Mutating a minibinder against a gamma-glutamylcyclotransferase family protein

The starting design was a 66-residue minibinder that rested a helix, a strand and nearby loops against the strands and loops of its target, a gamma-glutamylcyclotransferase family protein from a Leptospiraceae bacterium. All structures and outcomes here came from computation, not measurement.

Target sequence: MQRVFVYGTLKRGFRLHHNMREARFLGTGFVDGFAMYRVEWYPAIIETQDQPGRIFGEVFEVNDDTLAILDEVEDRGILYERFTRQVQMLSGLEGTVEALLYVYLDSIEGQERIHTGRFDSPD

Starting design: MKKIKVVLFLEDKDGEIEEYEYEINETDLDDDELVAFFKEYAGDPEVLPGLPSNISDYENVRSEIR

Computed backbone of the complex, before any changes:
């Protein structure tokens, strides 16, 4: 079992969440040190020390089969890569936990920054 | 490992105020970030039990840490 932090379309109630149907919801939280951008219909985050932001999302417990599905959905190694980072939990789990998250590998040049770090509605 | 109490105030068009209180993990979120959290998870019984889903329809929504 692994923990995954999701901040976009994999969140509960979002377009791709059906890929998480066997995952266990562990709570809400945020990671610091990233900037979020809108890429078409989905968000992308990059790690940065230049005007870093706070990214809000949800933490799930996933098995190996679900993690393999997520790697395929995120086109791991091409569009995104996953890393372990510390998540500051706001609700559910307590304190700070380690979780996998997907970081964008493609260019964010010309993309609109989501300064709130919250992908919570179209536009 | 600390919890804080956050009180959410919902003001309707008539100026009537409803209050909701939640415990969340201690955090350095500012007021706008806390309000955004409550707006996102309103109506979600796993995160904010009892908070109606329509809080964005209220005239004013604000929070206070107690």
């Amino acid at each position: 079992m692994q923990r995954v932090f999701v901040y976009g379309t994999l969140k509960r109630g979002f377009r791709l969440h059906h890929n998480m149907r066997e995952a266990r919801f562990l709570g809400t939280g945020f990671v610091d040190g990233f900037a979020m951008y809108r890429v078409e219909w989905y968000p992308a985050i990059i790690e940065t020390q230049d005007q870093p932001g706070r990214i809000f999302g949800e933490v799930f417990e996933v098995n190996d089969d679900t993690l393999a599905i997520l790697d395929e959905v995120e086109d791991r190694g091409i569009l995104y890569e996953r890393f372990t980072r510390q998540v500051q939990m706001l609700s559910g789990l307590e304190g700070t936990v380690e979780a996998l998250l997907y970081v964008y590998l493609d260019s964010i040049e010309g993309q609109e920054r989501i300064h709130t770090g919250r992908f919570d509605s179209p536009d | 490992m600390k919890k804080i109490k956050v009180v959410l105030f919902l003001e309707d068009k008539d100026g009537e105020i409803e209050e909701y209180e939640y415990e969340i993990n201690e955090t350095d979120l500012d007021d706008d970030e806390l309000v955004a959290f409550f707006k996102e998870y309103a109506g979600d019984p796993e995160v904010l039990p009892g908070l109606p889903s329509n809080i964005s329809d209220y005239e004013n929504v604000r929070s206070e840490i107690r």

The binder's I24, N25, T27, L29 and F37 gathered around target L90, while its Y41 and V47 lay against target T28. Acidic binder side chains paired with the target's K11, R12, R54 and R118. Each mutant was made from and compared with the best design so far, called the parent.

The first mutation, L29A, shortened a binder loop leucine that touched target F30, R54, F56 and L90. It made predicted binding stronger, and the mutant became the parent. The alanine only grazed target F30 and R54. Lost contact does not itself explain a gain, but the leucine may have crowded this spot.

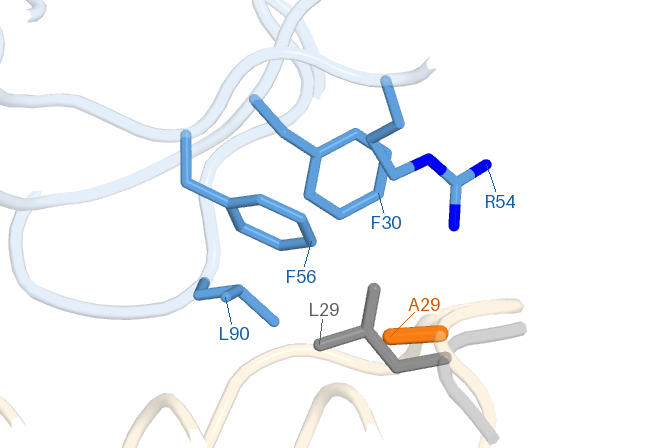
L29A, with the old side chain in gray, the new one in orange, and target F30, R54, F56 and L90 in blue. Dashes in these pictures mark polar contacts in a single prediction; the discussion ignores those that don't recur across predictions.

M1Q and D30T changed two loop residues: the methionine lay against target E94 and G95, while the aspartate had no lasting target contact. The predicted consequence was strengthened binding, and both were carried forward. The glutamine touched only target G95, the threonine remained unengaged, and binder I24 settled against target L90. These small shifts did not reveal which mutation helped.

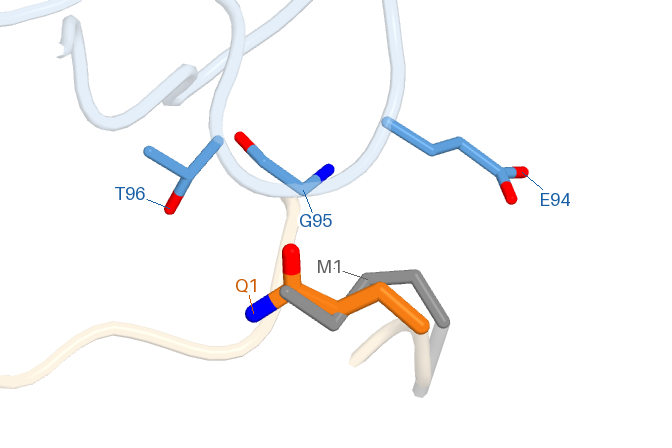
M1Q beside target E94, G95 and T96.

E40L replaced a helix glutamate that formed salt bridges with target K11 and R118. In terms of predicted binding, this was a large step backward, and the parent stayed. The leucine rested against target D120 and could form neither bridge, suggesting that this basic patch needs a negatively charged partner.

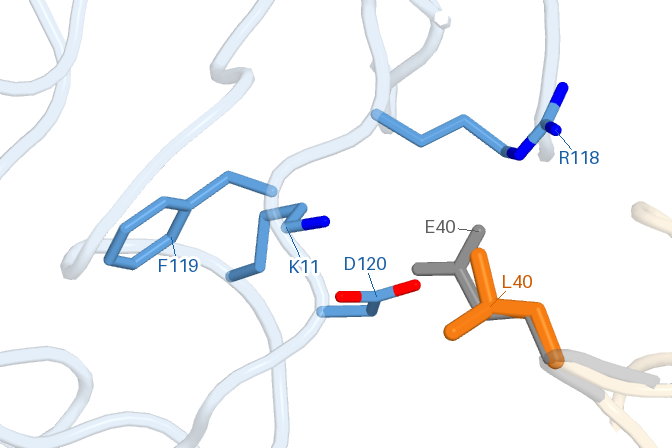
E40L among target K11, R118, F119 and D120.

I24V and F37L shrank a strand isoleucine touching target L90 and a helix phenylalanine touching target T28 and L90. The pair made modelled binding much weaker and was dropped. The valine hardly reached target L90, and the leucine kept that contact but lost target T28. Binder E40 also came near the like-charged target E58. Smaller side chains probably filled this region less well, though neither mutation was tested alone.

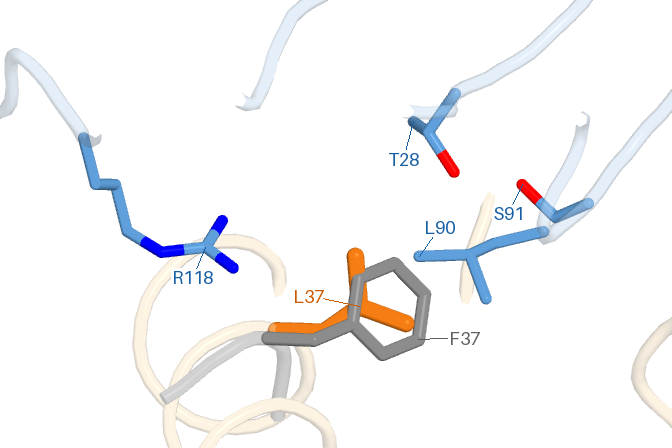
F37L with target T28, L90, S91 and R118.

V61I enlarged a strand valine that had no regular contact with the target. The computed consequence was essentially preserved binding, and the parent was retained. The isoleucine was also off the interface, presumably why its extra carbon mattered little.

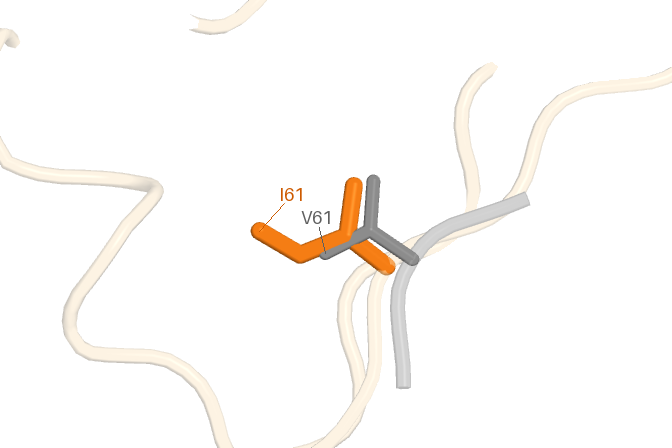
V61I, with no target residue near enough to draw.

Q1E and F37Y altered the terminal glutamine touching target G95 and the phenylalanine against target T28 and L90. For predicted binding, this was a major step back, and neither was kept. The mutant could not be placed reliably on the target, so its contacts were unknown. The tyrosine hydroxyl may have fitted poorly, or the glutamate may have been repelled by target E94.

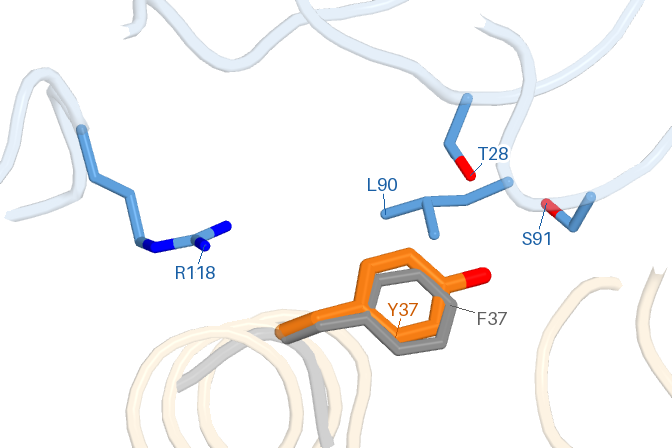
F37Y laid onto the parent's pose, near target T28, L90, S91 and R118.

L34I and E46D changed a helix leucine touching target L90 and a loop glutamate paired with target R12. They left expected binding about the same and were not adopted. Binder positions 34 and 24 both lost contact with target L90, but the aspartate maintained the salt bridge. A shorter acid seemed sufficient there.

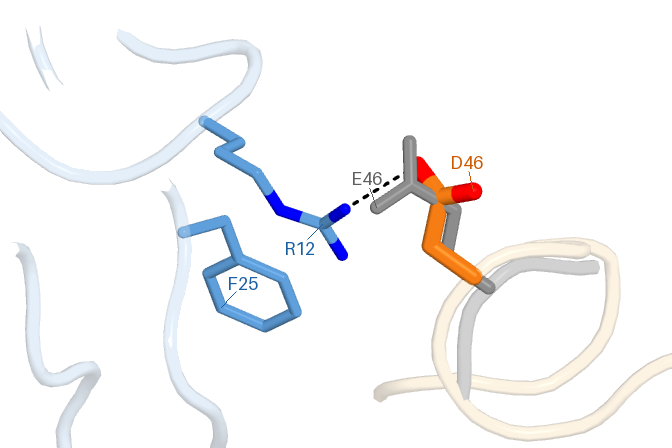
E46D beside target R12 and F25.

A36Q lengthened a helix alanine lying against target R118. The consequence was roughly preserved binding in the prediction, so the parent stood. The glutamine leaned on the same arginine without adding a hydrogen bond, suggesting that there was room for it but little to gain.

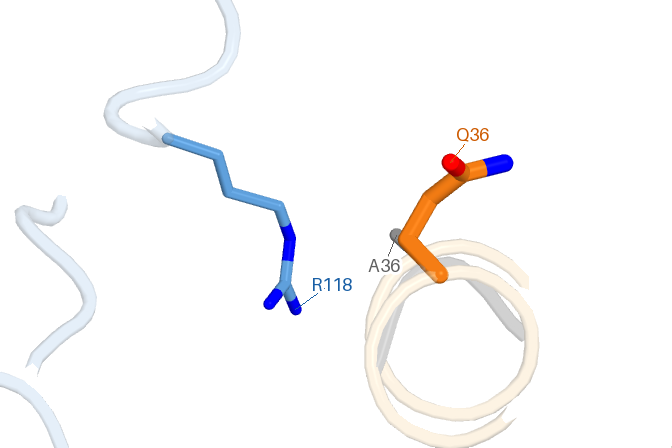
A36Q next to target R118.

Q1R and A29S replaced the glutamine on target G95 and the alanine that grazed target F30 and R54. In terms of modelled binding, the pair was a step backward and was discarded. The arginine gave up target G95 and only brushed target E94, while the serine sat much as alanine had. Either the looser terminus or the added polarity near target F30 could have been responsible.

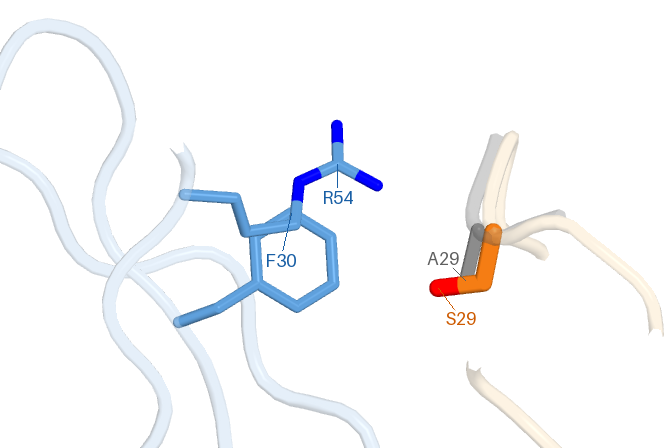
A29S near target F30 and R54.

T27V and Y41S changed a loop threonine on target L90 and a helix tyrosine that lay against target T28 and E58, hydrogen bonding to the latter. They made predicted binding far weaker and were set aside. The valine touched target F30 and L90, but the serine had no lasting target contact. Binder I24 and F37 slipped off target L90 and T28, respectively. Binder D28 traded its salt bridge with target R54 for a backbone hydrogen bond, while binder K3 gained a bridge to target E94. Losing the tyrosine's ring and reach was the likelier cause, though the valine may have contributed.

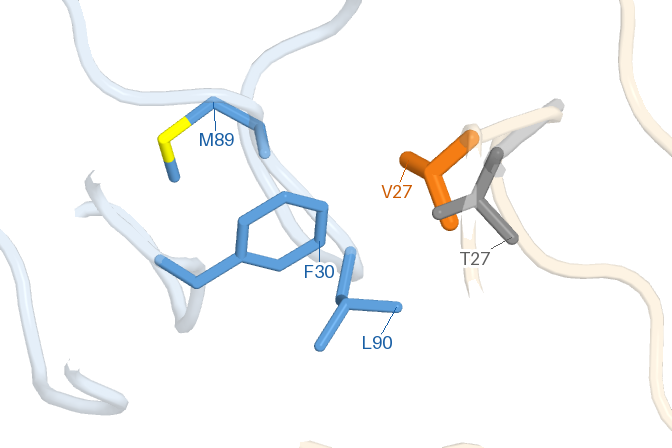
T27V with target F30, M89 and L90.

I24F and Y41Q replaced the isoleucine on target L90 and that same tyrosine on target T28 and E58. The predicted consequence was greatly weakened binding, and the parent remained. No dependable pose emerged. Glutamine can donate a hydrogen bond but probably could not replace the ring's flat surface, and the phenylalanine may also have been too bulky.

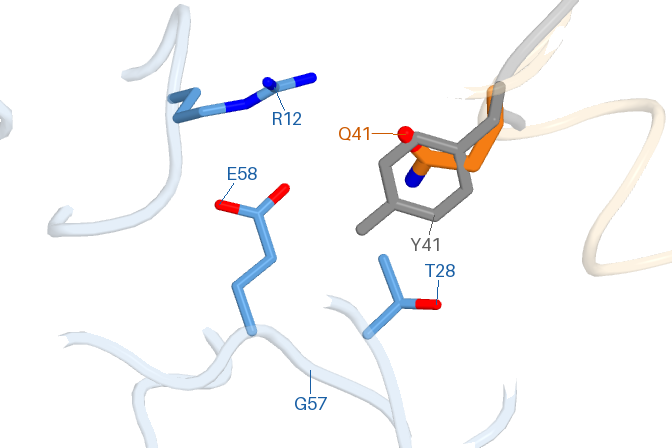
Y41Q superimposed on the parent's pose, with target R12, T28, G57 and E58.

N25Y and D28E changed a strand asparagine and a loop aspartate. The asparagine hydrogen bonded to the backbone of target M89 and L93, nestled against target M89 and L90, and paired its own backbone with that of L90. The aspartate formed a salt bridge with target R54. In computed binding, the mutant fell far behind the parent and was dropped. The tyrosine lay instead against target S91, L93 and E94, bonding to the backbone of target G92. The glutamate made a backbone hydrogen bond to target R54 in place of the bridge, and binder K3 and I24 lost their packing. The ring may have dislodged the strand, although the lost bridge could also have mattered.

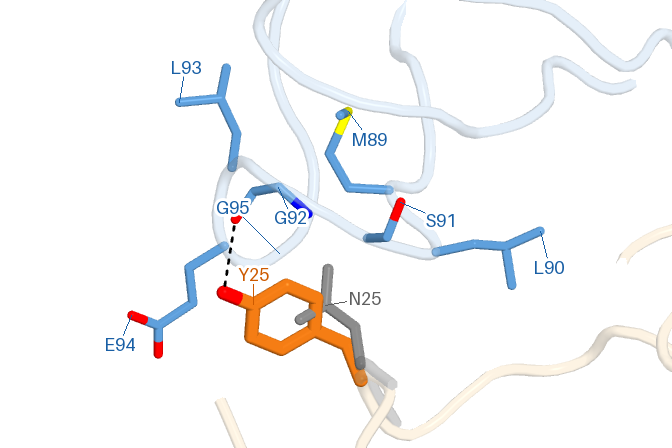
N25Y along target residues M89 through G95.

S63L and I65R changed two strand residues, neither in steady contact with the target. Together they made predicted binding stronger, and this mutant became the parent. Both new side chains stayed off the interface, but binder K3 gained a salt bridge with target E94. The benefit was probably indirect and could not be assigned to either mutation.

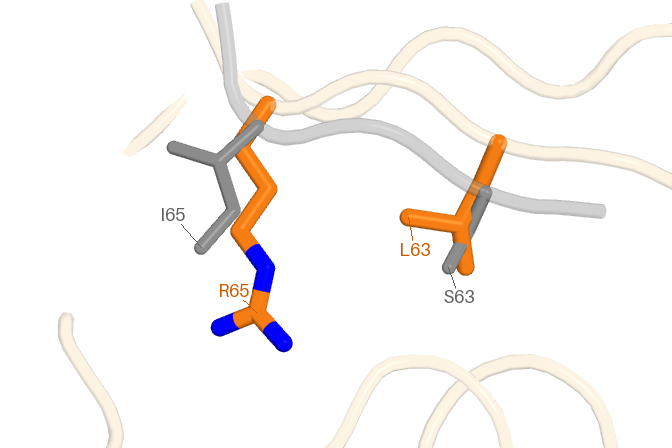
S63L and I65R, with no target residue close enough to show.

L34A and V47N replaced a helix leucine that now only skimmed target L90 and a loop valine resting on target F25 and T28. The modelled consequence was severely weakened binding, so neither was retained. The alanine lost touch with the target, and the asparagine kept only target F25. Binder N25 and T27 gained contact with target E94 and F30, respectively, but binder E40 lost its packing against target R118, and the binder's acidic D28 and D32 drew close. A polar amide may have suited the valine's niche poorly, or the alanine may have loosened the helix's support.

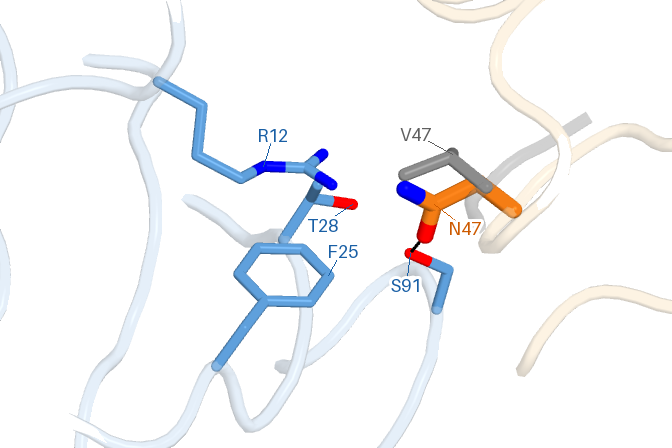
V47N with target R12, F25, T28 and S91.

F37L and Y41R replaced the helix rings that shared target T28 and touched target L90 and E58, respectively. In terms of expected binding, this was a long step backward, and the parent was kept. The mutant's placement was too uncertain to assign contacts. Arginine could in principle pair with target E58, but that apparently did not compensate for losing both rings.

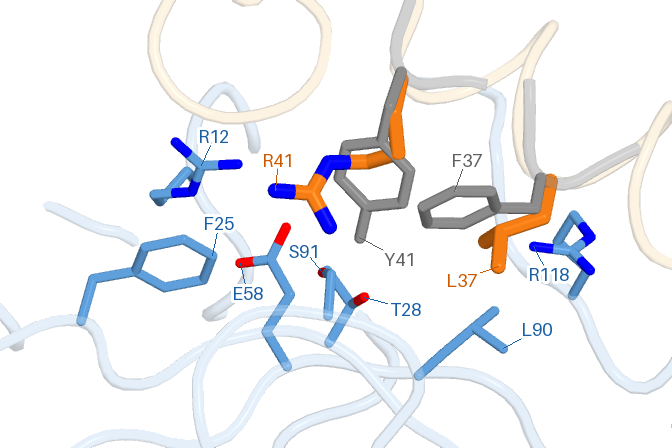
Y41R and F37L laid onto the parent's pose, with target residues including T28, E58 and L90.

V47Y enlarged the loop valine on target F25 and T28. It made predicted binding much weaker and was rejected. The tyrosine kept both contacts and added a hydrogen bond to target S91, but binder E46 lost its salt bridge with target R12. The larger ring probably displaced the loop, costing more than the new bond supplied.

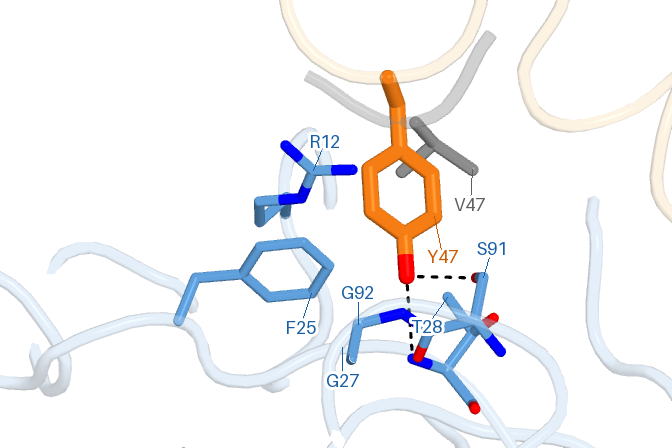
V47Y among target residues including R12, F25, T28 and S91.

A29N and F37M changed the alanine lightly touching target F30 and R54 and the phenylalanine on target T28 and L90. The computed consequence was sharply weakened binding, and both were dropped. With no trustworthy pose, contacts could not explain it. Flexible methionine may have been a poor substitute for a rigid ring, though the asparagine could share the blame.

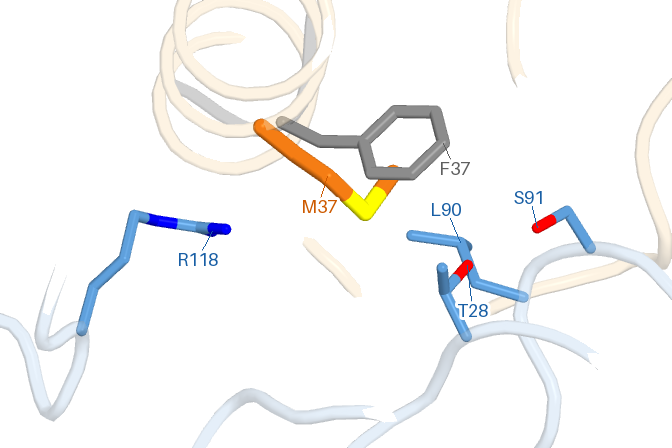
F37M overlaid on the parent's pose, near target T28, L90, S91 and R118.

N25L and A29N replaced the asparagine bonded to the backbone of target M89 and L93 and the alanine beside target F30 and R54. For predicted binding, this was a large step down from the parent, which stayed. The leucine touched target M89, L90 and E94 and kept the backbone pairing, but could make no side-chain hydrogen bonds. The new asparagine touched target F30 and F56 and bonded to target R54, which lost its salt bridge with binder E33. Binder T27 shifted from target L90 to F30. Either loss of polar bonding could have driven the result.

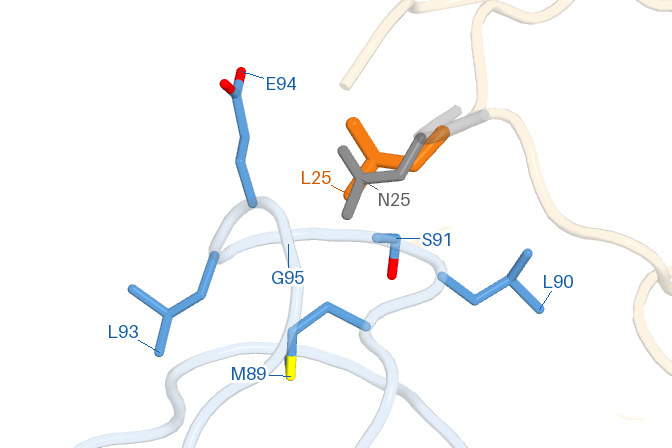
N25L beside target M89, L90, L93 and E94.

The best design overall carried M1Q, L29A, D30T, S63L and I65R. Its interface was confidently modelled, and its predicted binding was far better than that of the start.

Final design: QKKIKVVLFLEDKDGEIEEYEYEINETDATDDELVAFFKEYAGDPEVLPGLPSNISDYENVRLERR

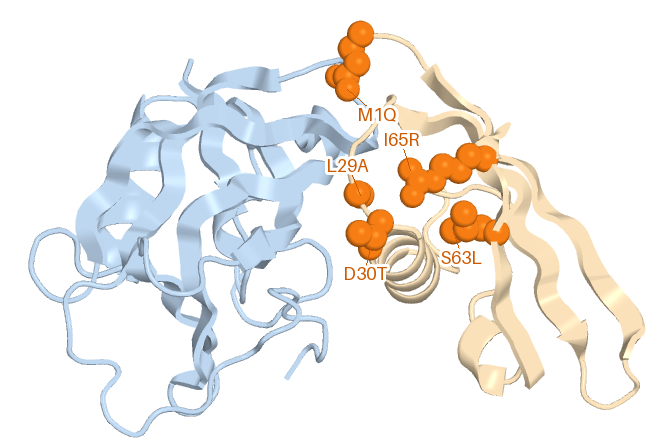
The final complex, with the target in pale blue, the binder in pale orange and side chains that differ from the start as orange spheres.

For this target, the predictions favored a binder with F37 and Y41 spanning target L90, T28 and E58, supported by I24 and T27, and with N25 hydrogen bonding to the target backbone. Every mutant altering binder position 25, 37 or 41 fared far worse, though each carried two mutations. Single mutations gave firmer support for an acid at binder position 40, facing target K11 and R118, for compact valine over tyrosine at 47, and for alanine over leucine at 29.

The favored design also kept binder D28 and E33 paired with target R54, D44 and E46 with target R12, and K3 with target E94. Binder positions 36 and 61 tolerated the changes tried, and either acid served at 46. The predictions argued against removing the helix rings, putting a hydrophobe in place of the acid at 40, or adding bulk that gains a contact at the expense of a neighboring salt bridge.